# A nanobody at the surface of NrdH-redoxin

The target, NrdH-redoxin from Gammaproteobacteria: MKKLILVSLVILLYQKWGVIDSYFNPLPDYSQAHDGQVILYSTEWCGYCKKTRALLNENNIAFYEYDIEKSEEGNAQHKKLGGRGVPVLLINGEVIKGYNPTRILALANKL

The starting nanobody (VHH): EVQLVESGGGVVQPGGSLRLSCVASRISVSERSMAWYRQTPGNQRDWLATINPKGRTAYADSVKGRFTVSRDNAKNTVYLQMNSLRPEDTALYYCRDAKEGYWGQGTLVTVSS

The predicted pose of the binder on its target:
């Protein structure tokens, strides 16, 4: 009885290892693509994207920018992250939809 | 001066393979993330693959399973092995130092029947 319970617990932990690892390593492949930098999904014409670039530059936050109209990969990532408009940011595995300077700065400071 | 020099591009038939090389000078490929990009006319340079200092890799969905990034620290070189090539893989391929943002000059890959 005691050995069967122990074996069952080990099997359950093994089956849940992928979930446990994901919890402690939440960064998607996209975050790893650019050395953990802020990723901005944008267009040239977007006013809030201009505000976002200004915020990042004024705070000396390095970022990689995808123009979703000129980058097939950026467009694909934007859709997979649930983006319906621009800007969208990916910071330390967290998705920010729209211009949110308080949250952008809070997450970027953790990098 | 920091230099990244890509090579290994050429003309190949669909389904073929090529291995691209990126030789770095004045920086160490083992001490920073190195990445591969490609560009077609009228578009931004598109990210393909990254290898970090610990050897962890990441791939764009369009190339995952077909392309492999690796490095040889003794030669200070990063590689991109491209298998199962398709006509849409035709592009100018660039190596990039993700830390400081240096770019190579690019090497042209043409996939044509």
């Amino acid at each position: 009885m005691k050995k069967l319970i122990l074996v069952s617990l080990v099997i359950l932990l093994y089956q849940k290892w992928g979930v446990i690892d994901s919890y402690f390593n939440p960064l998607p492949d996209y975050s790893q693509a650019h050395d953990g930098q802020v990723i901005l999904y944008s267009t040239e014409w977007c006013g809030y994207c201009k505000k976002t670039r200004a915020l990042l530059n004024e705070n000396n936050i390095a970022f990689y920018e995808y123009d979703i109209e000129k980058s097939e990969e950026g467009n694909a990532q934007h859709k997979k992250l649930g983006g319906r408009g621009v800007p969208v940011l990916l910071i330390n595995g967290e998705v920010i939809k729209g211009y949110n300077p308080t949250r952008i700065l809070a997450l970027a400071n953790k990098l | 001066e920091v230099q990244l020099v890509e090579s290994g591009g050429g003309v190949v038939q669909p389904g073929g393979s090529l291995r691209l090389s990126c030789v770095a000078s004045r920086i160490s490929v083992s001490e920073r993330s190195m990445a591969w990009y490609r560009q077609t006319p009228g578009n931004q340079r598109d990210w393909l693959a990254t290898i970090n200092p610990k050897g962890r890799t990441a791939y764009a969905d369009s190339v995952k399973g077909r392309f492999t990034v690796s490095r040889d620290n003794a030669k200070n070189t990063v590689y991109l092995q491209m298998n199962s090539l398709r006509p849409e893989d035709t592009a100018l391929y660039y190596c990039r130092d993700a830390k400081e943002g240096y770019w190579g000059q690019g090497t042209l890959v043409t996939v044509s029947s």

The site combined a short helix (target Q32, A33 and H34), the following loop (D35 to Q37), and a stretch running from the strand at Y64 through K70 and S71 into the helix at E73. The binder's framework met much of this surface: Q44 hydrogen-bonded to target backbone, D46 to target S71, and Y37 to target H34, while W47 lay against target A33, H34 and E73. From the binder's CDR loops, S33 hydrogen-bonded to target D35 and T50 to the backbone of target A33.

Residues are numbered sequentially along each chain, not by an antibody convention. All structures and outcomes here were computed by a prediction model, and real binding may differ. Each step edited the incumbent, the best design up to that point, and was compared with it.

## The rim at target D35

The first step, K99->R in CDR3, was predicted to be harmless but brought no gain, and the starting design remained the incumbent. The binder's lysine had only grazed target D35, and arginine did likewise. Both carry a positive charge suited to an aspartate, but neither engaged it closely.

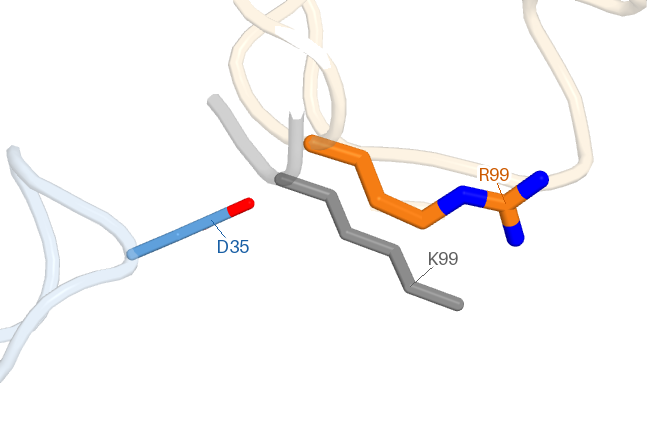
Binder K99->R beside target D35, with the old side chain gray, the new one orange and the target blue. Only one of the repeated predictions is pictured each time, with dashes for its possible hydrogen bonds; only those that persist from model to model count as bonds in the text.

S28->I + K99->L was expected to reduce affinity sharply and was dropped. The model could no longer place the binder reliably. Binder S28 had made no lasting target contact, while leucine at 99 removed a positive charge near target D35. Either hydrophobic replacement could have been responsible.

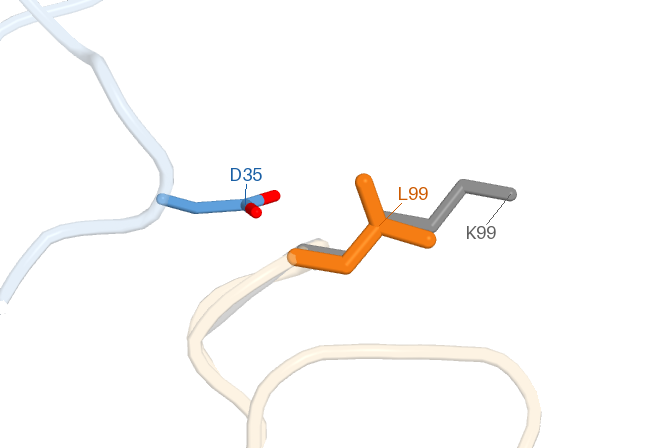
Binder K99->L near target D35, with the variant laid onto the earlier design's pose.

## CDR1 and CDR2 along the short helix

A58->L in CDR2 was predicted to improve binding and gave a new incumbent. Alanine had scarcely reached target Q32, whereas leucine rested against both Q32 and A33. The larger nonpolar side chain probably covered more of the helix surface, enough to outweigh the loss of packing between binder Y37 and target H34.

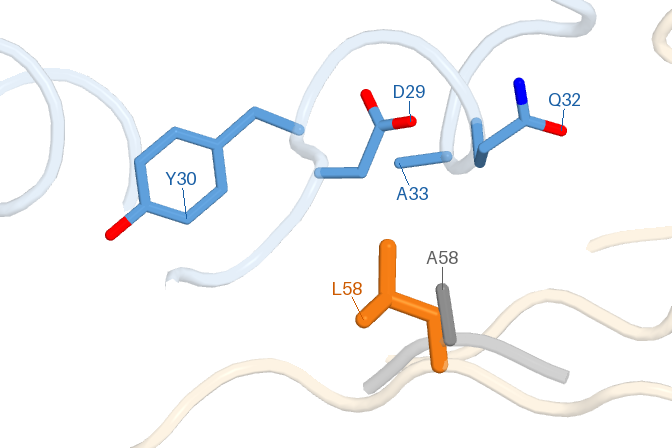
Binder A58->L with target D29, Y30, Q32 and A33.

With S33->N in CDR1, predicted binding hardly changed, and serine stayed. The binder's serine had touched and hydrogen-bonded to target D35; asparagine merely brushed Q32 and D35. That particular hydrogen bond therefore seemed dispensable.

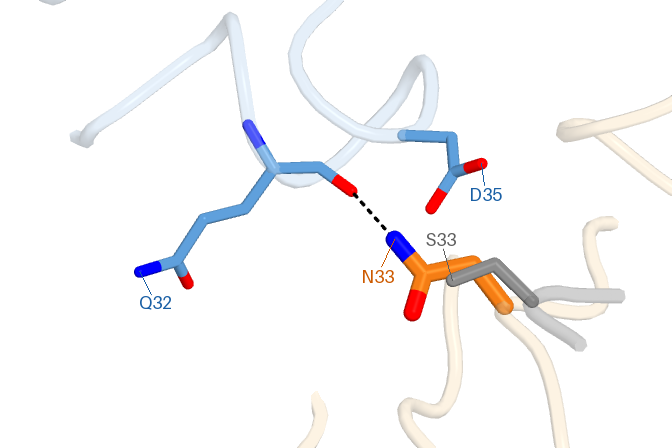
Binder S33->N with target Q32 and D35.

The calculation strongly disfavored T50->L in CDR2, and the edit was discarded. Binder T50 had sat against target A33 and hydrogen-bonded to its backbone, but with leucine no dependable complex emerged. Leucine is larger and has no hydroxyl, so both crowding and a missing polar partner were plausible causes.

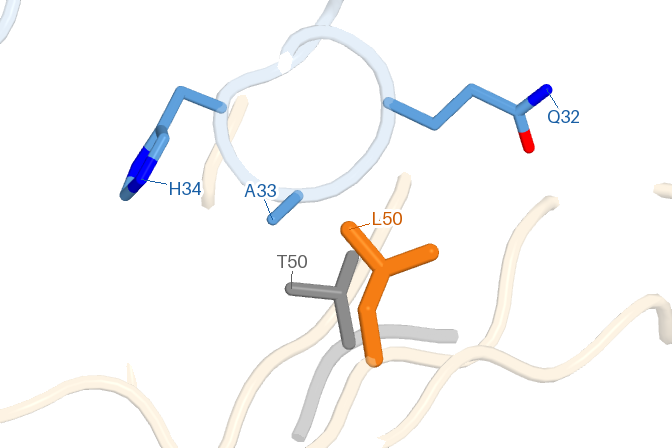
Binder T50->L with target Q32, A33 and H34.

S33->G + R56->K made the design less likely to bind, by the model, and was not kept. Glycine gave up the hydrogen bond to target D35 and retained only a faint contact. Lysine gained a hydrogen bond to target Q32, which arginine had only skimmed. Glycine may have loosened CDR1, but the pairing left the cause open.

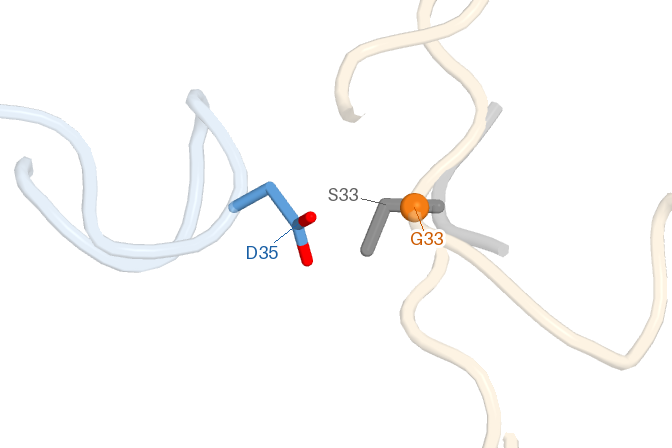
The S33->G edit in the binder, beside target D35.

L58->V left expected affinity about level, so leucine remained. Valine covered the same target residues, Q32 and A33, suggesting that a smaller branched side chain could serve here. Elsewhere, binder S33 lost its packing with target D35 and binder Y37 its hydrogen bond to target H34, at no evident net cost.

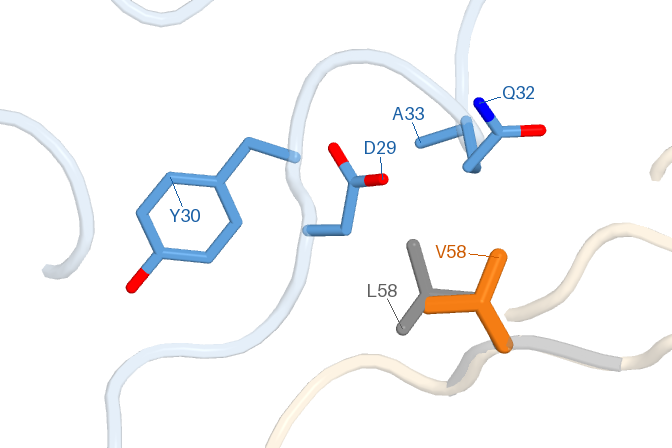
Binder L58->V with target D29, Y30, Q32 and A33.

L58->I + K99->F was predicted to impair binding severely and was set aside. The binder's position became uncertain, leaving no new contacts to read. Isoleucine resembles the leucine and valine already tolerated at 58, which cast suspicion on phenylalanine near the charged target D35, though neither edit was tested alone.

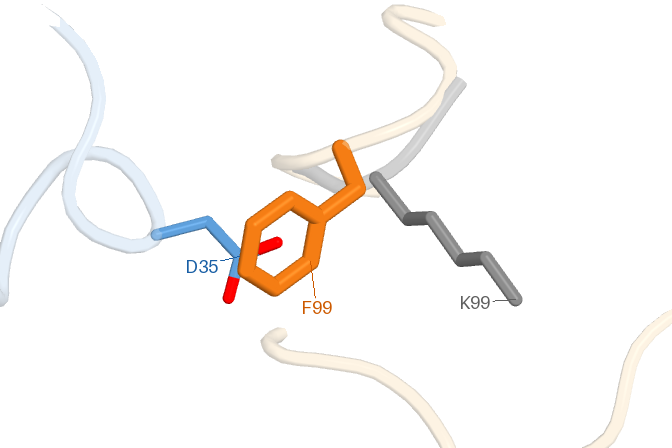
Binder K99->F near target D35, with the variant superposed on the earlier design's pose.

T50->F was predicted to be very harmful, and threonine stayed. The model found no convincing arrangement for the complex. Like leucine, the aromatic ring added bulk beside target A33 while offering nothing to replace the hydrogen bond to its backbone.

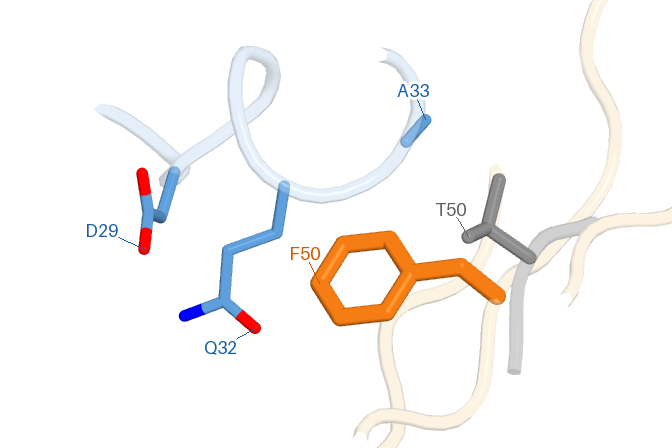
Binder T50->F with target D29, Q32 and A33.

For T50->K, expected affinity fell steeply, and the incumbent stood. Lysine still touched target A33, hydrogen-bonded to the backbone of Q32 instead, and formed a salt bridge with D35. Meanwhile, binder S33 lost its packing with target D35 and binder Y37 its hydrogen bond to target H34. Every replacement tried at 50 was larger than threonine and lacked its bond to the A33 backbone, suggesting a snug polar fit for which a salt bridge was no substitute.

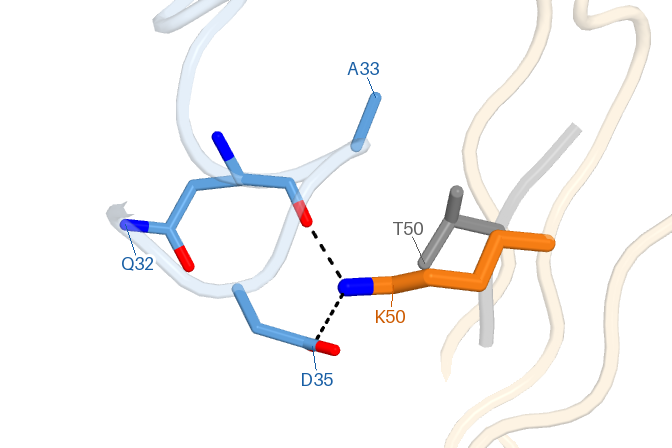
Binder T50->K with target Q32, A33 and D35.

S28->A made no appreciable difference to the calculation and was not adopted. Neither side chain at this CDR1 position kept in contact with the target, although binder S33 lost its packing with target D35. The hydroxyl at 28 appeared to contribute little.

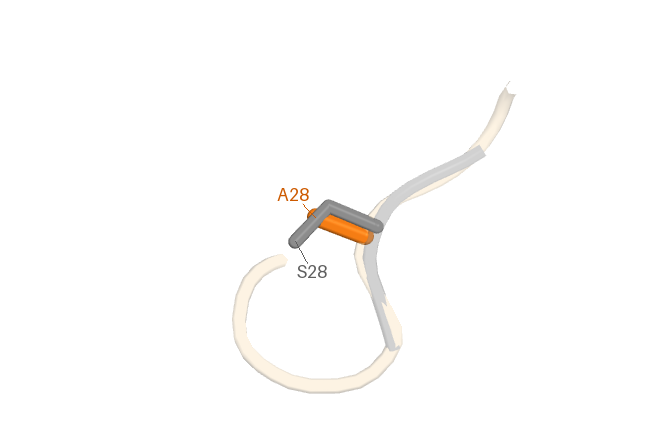
Binder S28->A, with no target residue close enough to be drawn.

S33->T was expected to enhance affinity greatly, and this variant became the incumbent. Like the binder's serine, threonine touched and hydrogen-bonded to target D35, so the contacts alone did not explain the gain. Threonine keeps the hydroxyl and adds a methyl branch close to the backbone, which may have steadied the side chain or tightened the local fit.

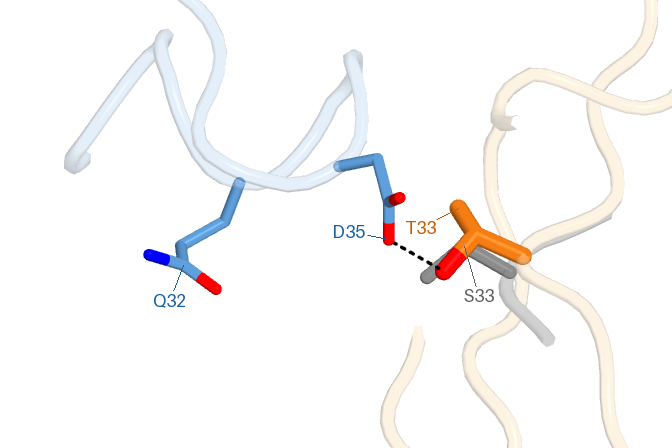
Binder S33->T with target Q32 and D35.

The model rated L58->Y as less likely to bind, and leucine was retained. Tyrosine still lay against target Q32 and A33, while binder Y37 lost its hydrogen bond to target H34. That bond had also disappeared with valine, without penalty, so the likelier explanation was that a large ring suited this patch less well than a compact aliphatic group.

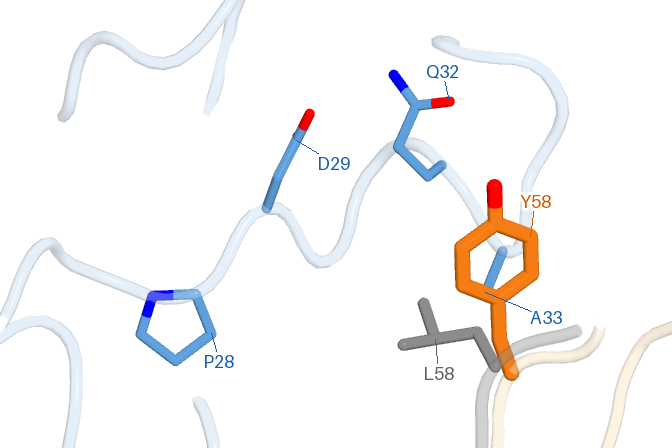
Binder L58->Y with target P28, D29, Q32 and A33.

## CDR3, the target loop and the strand

R32->K + K99->R was predicted to be helpful, and both edits passed into the incumbent. Binder residue 32 had no persistent target contact before or after. At 99, lysine's glancing touch gave way to an arginine that formed a salt bridge with target D35, hydrogen-bonded to its backbone and nestled against D35 and Q37. Binder Y37 lost its hydrogen bond to target H34, and binder R96 its packing with target Y64.

Arginine's broad guanidinium group suits a loop offering both a carboxylate and backbone oxygens. Yet K99->R alone had been neutral in the starting design. Its new contacts may have depended on binder K32, T33 or L58, so the gain could not be assigned to either edit.

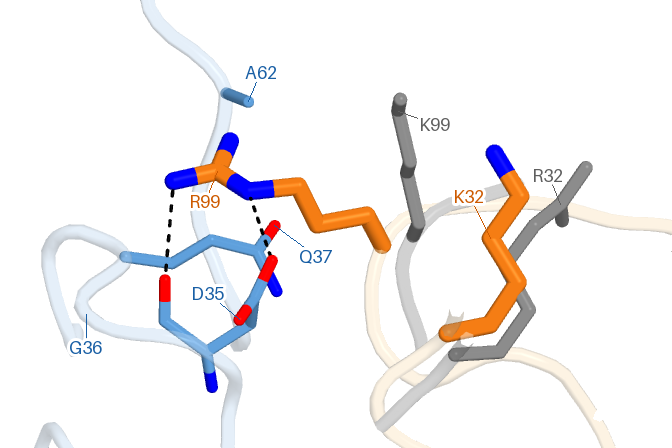
Binder R32->K + K99->R with target D35, G36, Q37 and A62.

T33->Y + A98->L was heavily disfavored by the calculation and went no further. Tyrosine stayed against target D35 but lost the hydrogen bond. Leucine kept alanine's contact with target H34, but the binder backbone there no longer bonded to target Q37, and binder R99 also lost its packing with Q37. Added bulk at either position may have pushed the binder off the loop.

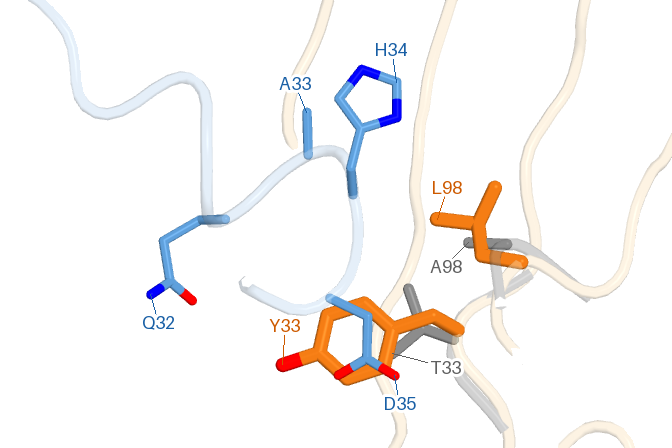
Binder T33->Y + A98->L with target Q32, A33, H34 and D35.

A large drop in predicted binding followed T33->H + R99->H, and the pair was rejected. No trustworthy pose remained. Both original binder residues had engaged target D35, and histidine, usually uncharged at neutral pH, offers neither threonine's compactness nor arginine's reach. Their separate shares of the loss were unknown.

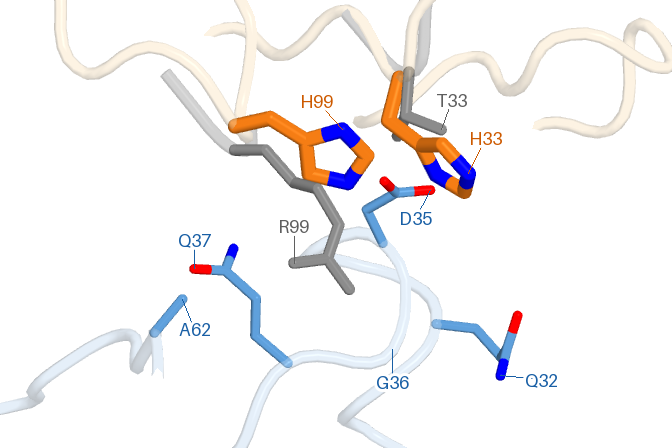
Binder T33->H + R99->H with target Q32, D35, G36, Q37 and A62, the variant laid onto the earlier design's pose.

R96->N in CDR3 was predicted to impair binding greatly, so arginine stayed. It had only brushed target Y64, and asparagine made no sustained target contact. So small a change at the interface did not account for the outcome; binder R96 may have supported the shape of CDR3 or supplied useful charge.

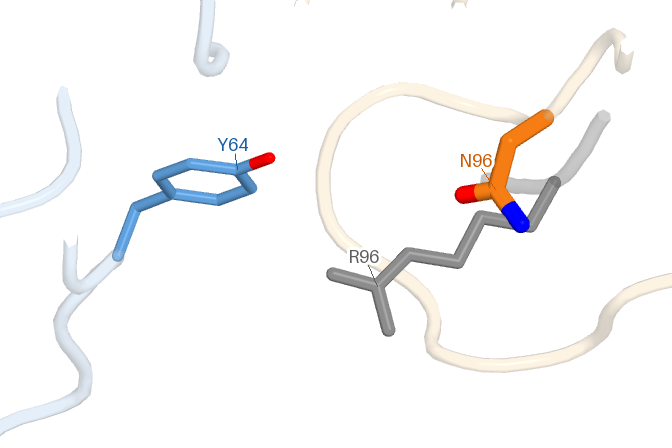
Binder R96->N beside target Y64.

By the model, R99->D made binding far less likely, and the incumbent was unchanged. Arginine had paired with target D35 and touched Q37, whereas the aspartate variant could not be placed with confidence. The edit removed the salt bridge partner and put a negative charge near the target's own, probably causing repulsion.

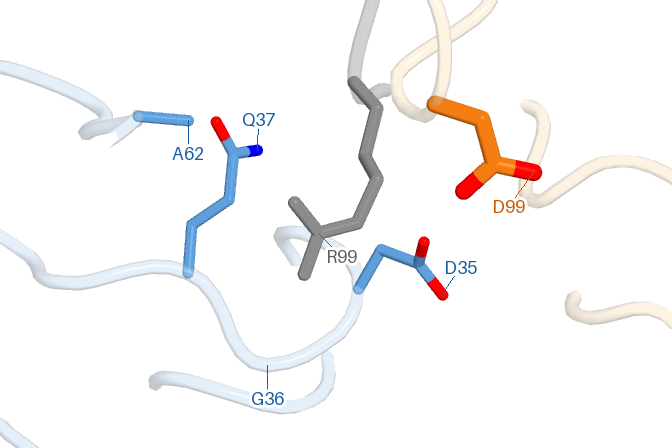
Binder R99->D with target D35, G36, Q37 and A62, the variant superposed on the earlier design's pose.

## The interface as a whole

The best design carried R32->K + S33->T + A58->L + K99->R. It was predicted to bind far better than the starting nanobody, and its interface was modelled with confidence.

Its sequence: EVQLVESGGGVVQPGGSLRLSCVASRISVSEKTMAWYRQTPGNQRDWLATINPKGRTLYADSVKGRFTVSRDNAKNTVYLQMNSLRPEDTALYYCRDAREGYWGQGTLVTVSS

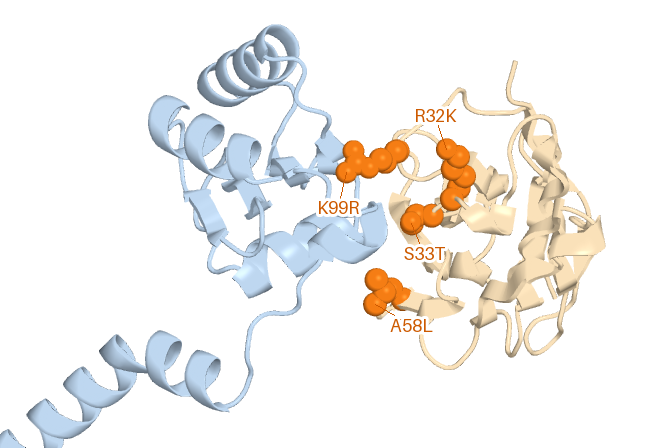
The final complex, with the target pale blue, the binder pale orange and the side chains that differ from the start as orange spheres.

The predictions favored a binder that combined compact side chains along the target's short helix with polar partners for D35. Threonine was preferred at binder 33, facing target D35, and at 50, against the backbone of target A33. Binder 58 suited a medium aliphatic residue, leucine or valine, beside target Q32. Arginine at 99 complemented target D35 and Q37 in the company of the other retained edits, and arginine at 96 was worth keeping despite its faint contact. Binder A98, touching target H34 and bonding through its backbone to Q37, belonged to the same patch.

The binder's framework carried the rest, with Y37 at target Y64, polar N43, Q44 and D46 along the stretch from target E65 to E73, and W47 and A60 at target E73. These positions were never edited, so their preferences remained untested.

The calculations argued against larger residues at binder 50, tyrosine at 58, asparagine at 96 and a negative charge at 99. On the weaker evidence of paired edits, they also discouraged glycine or rings at 33, bulk at 98, and hydrophobic residues or histidine at 99.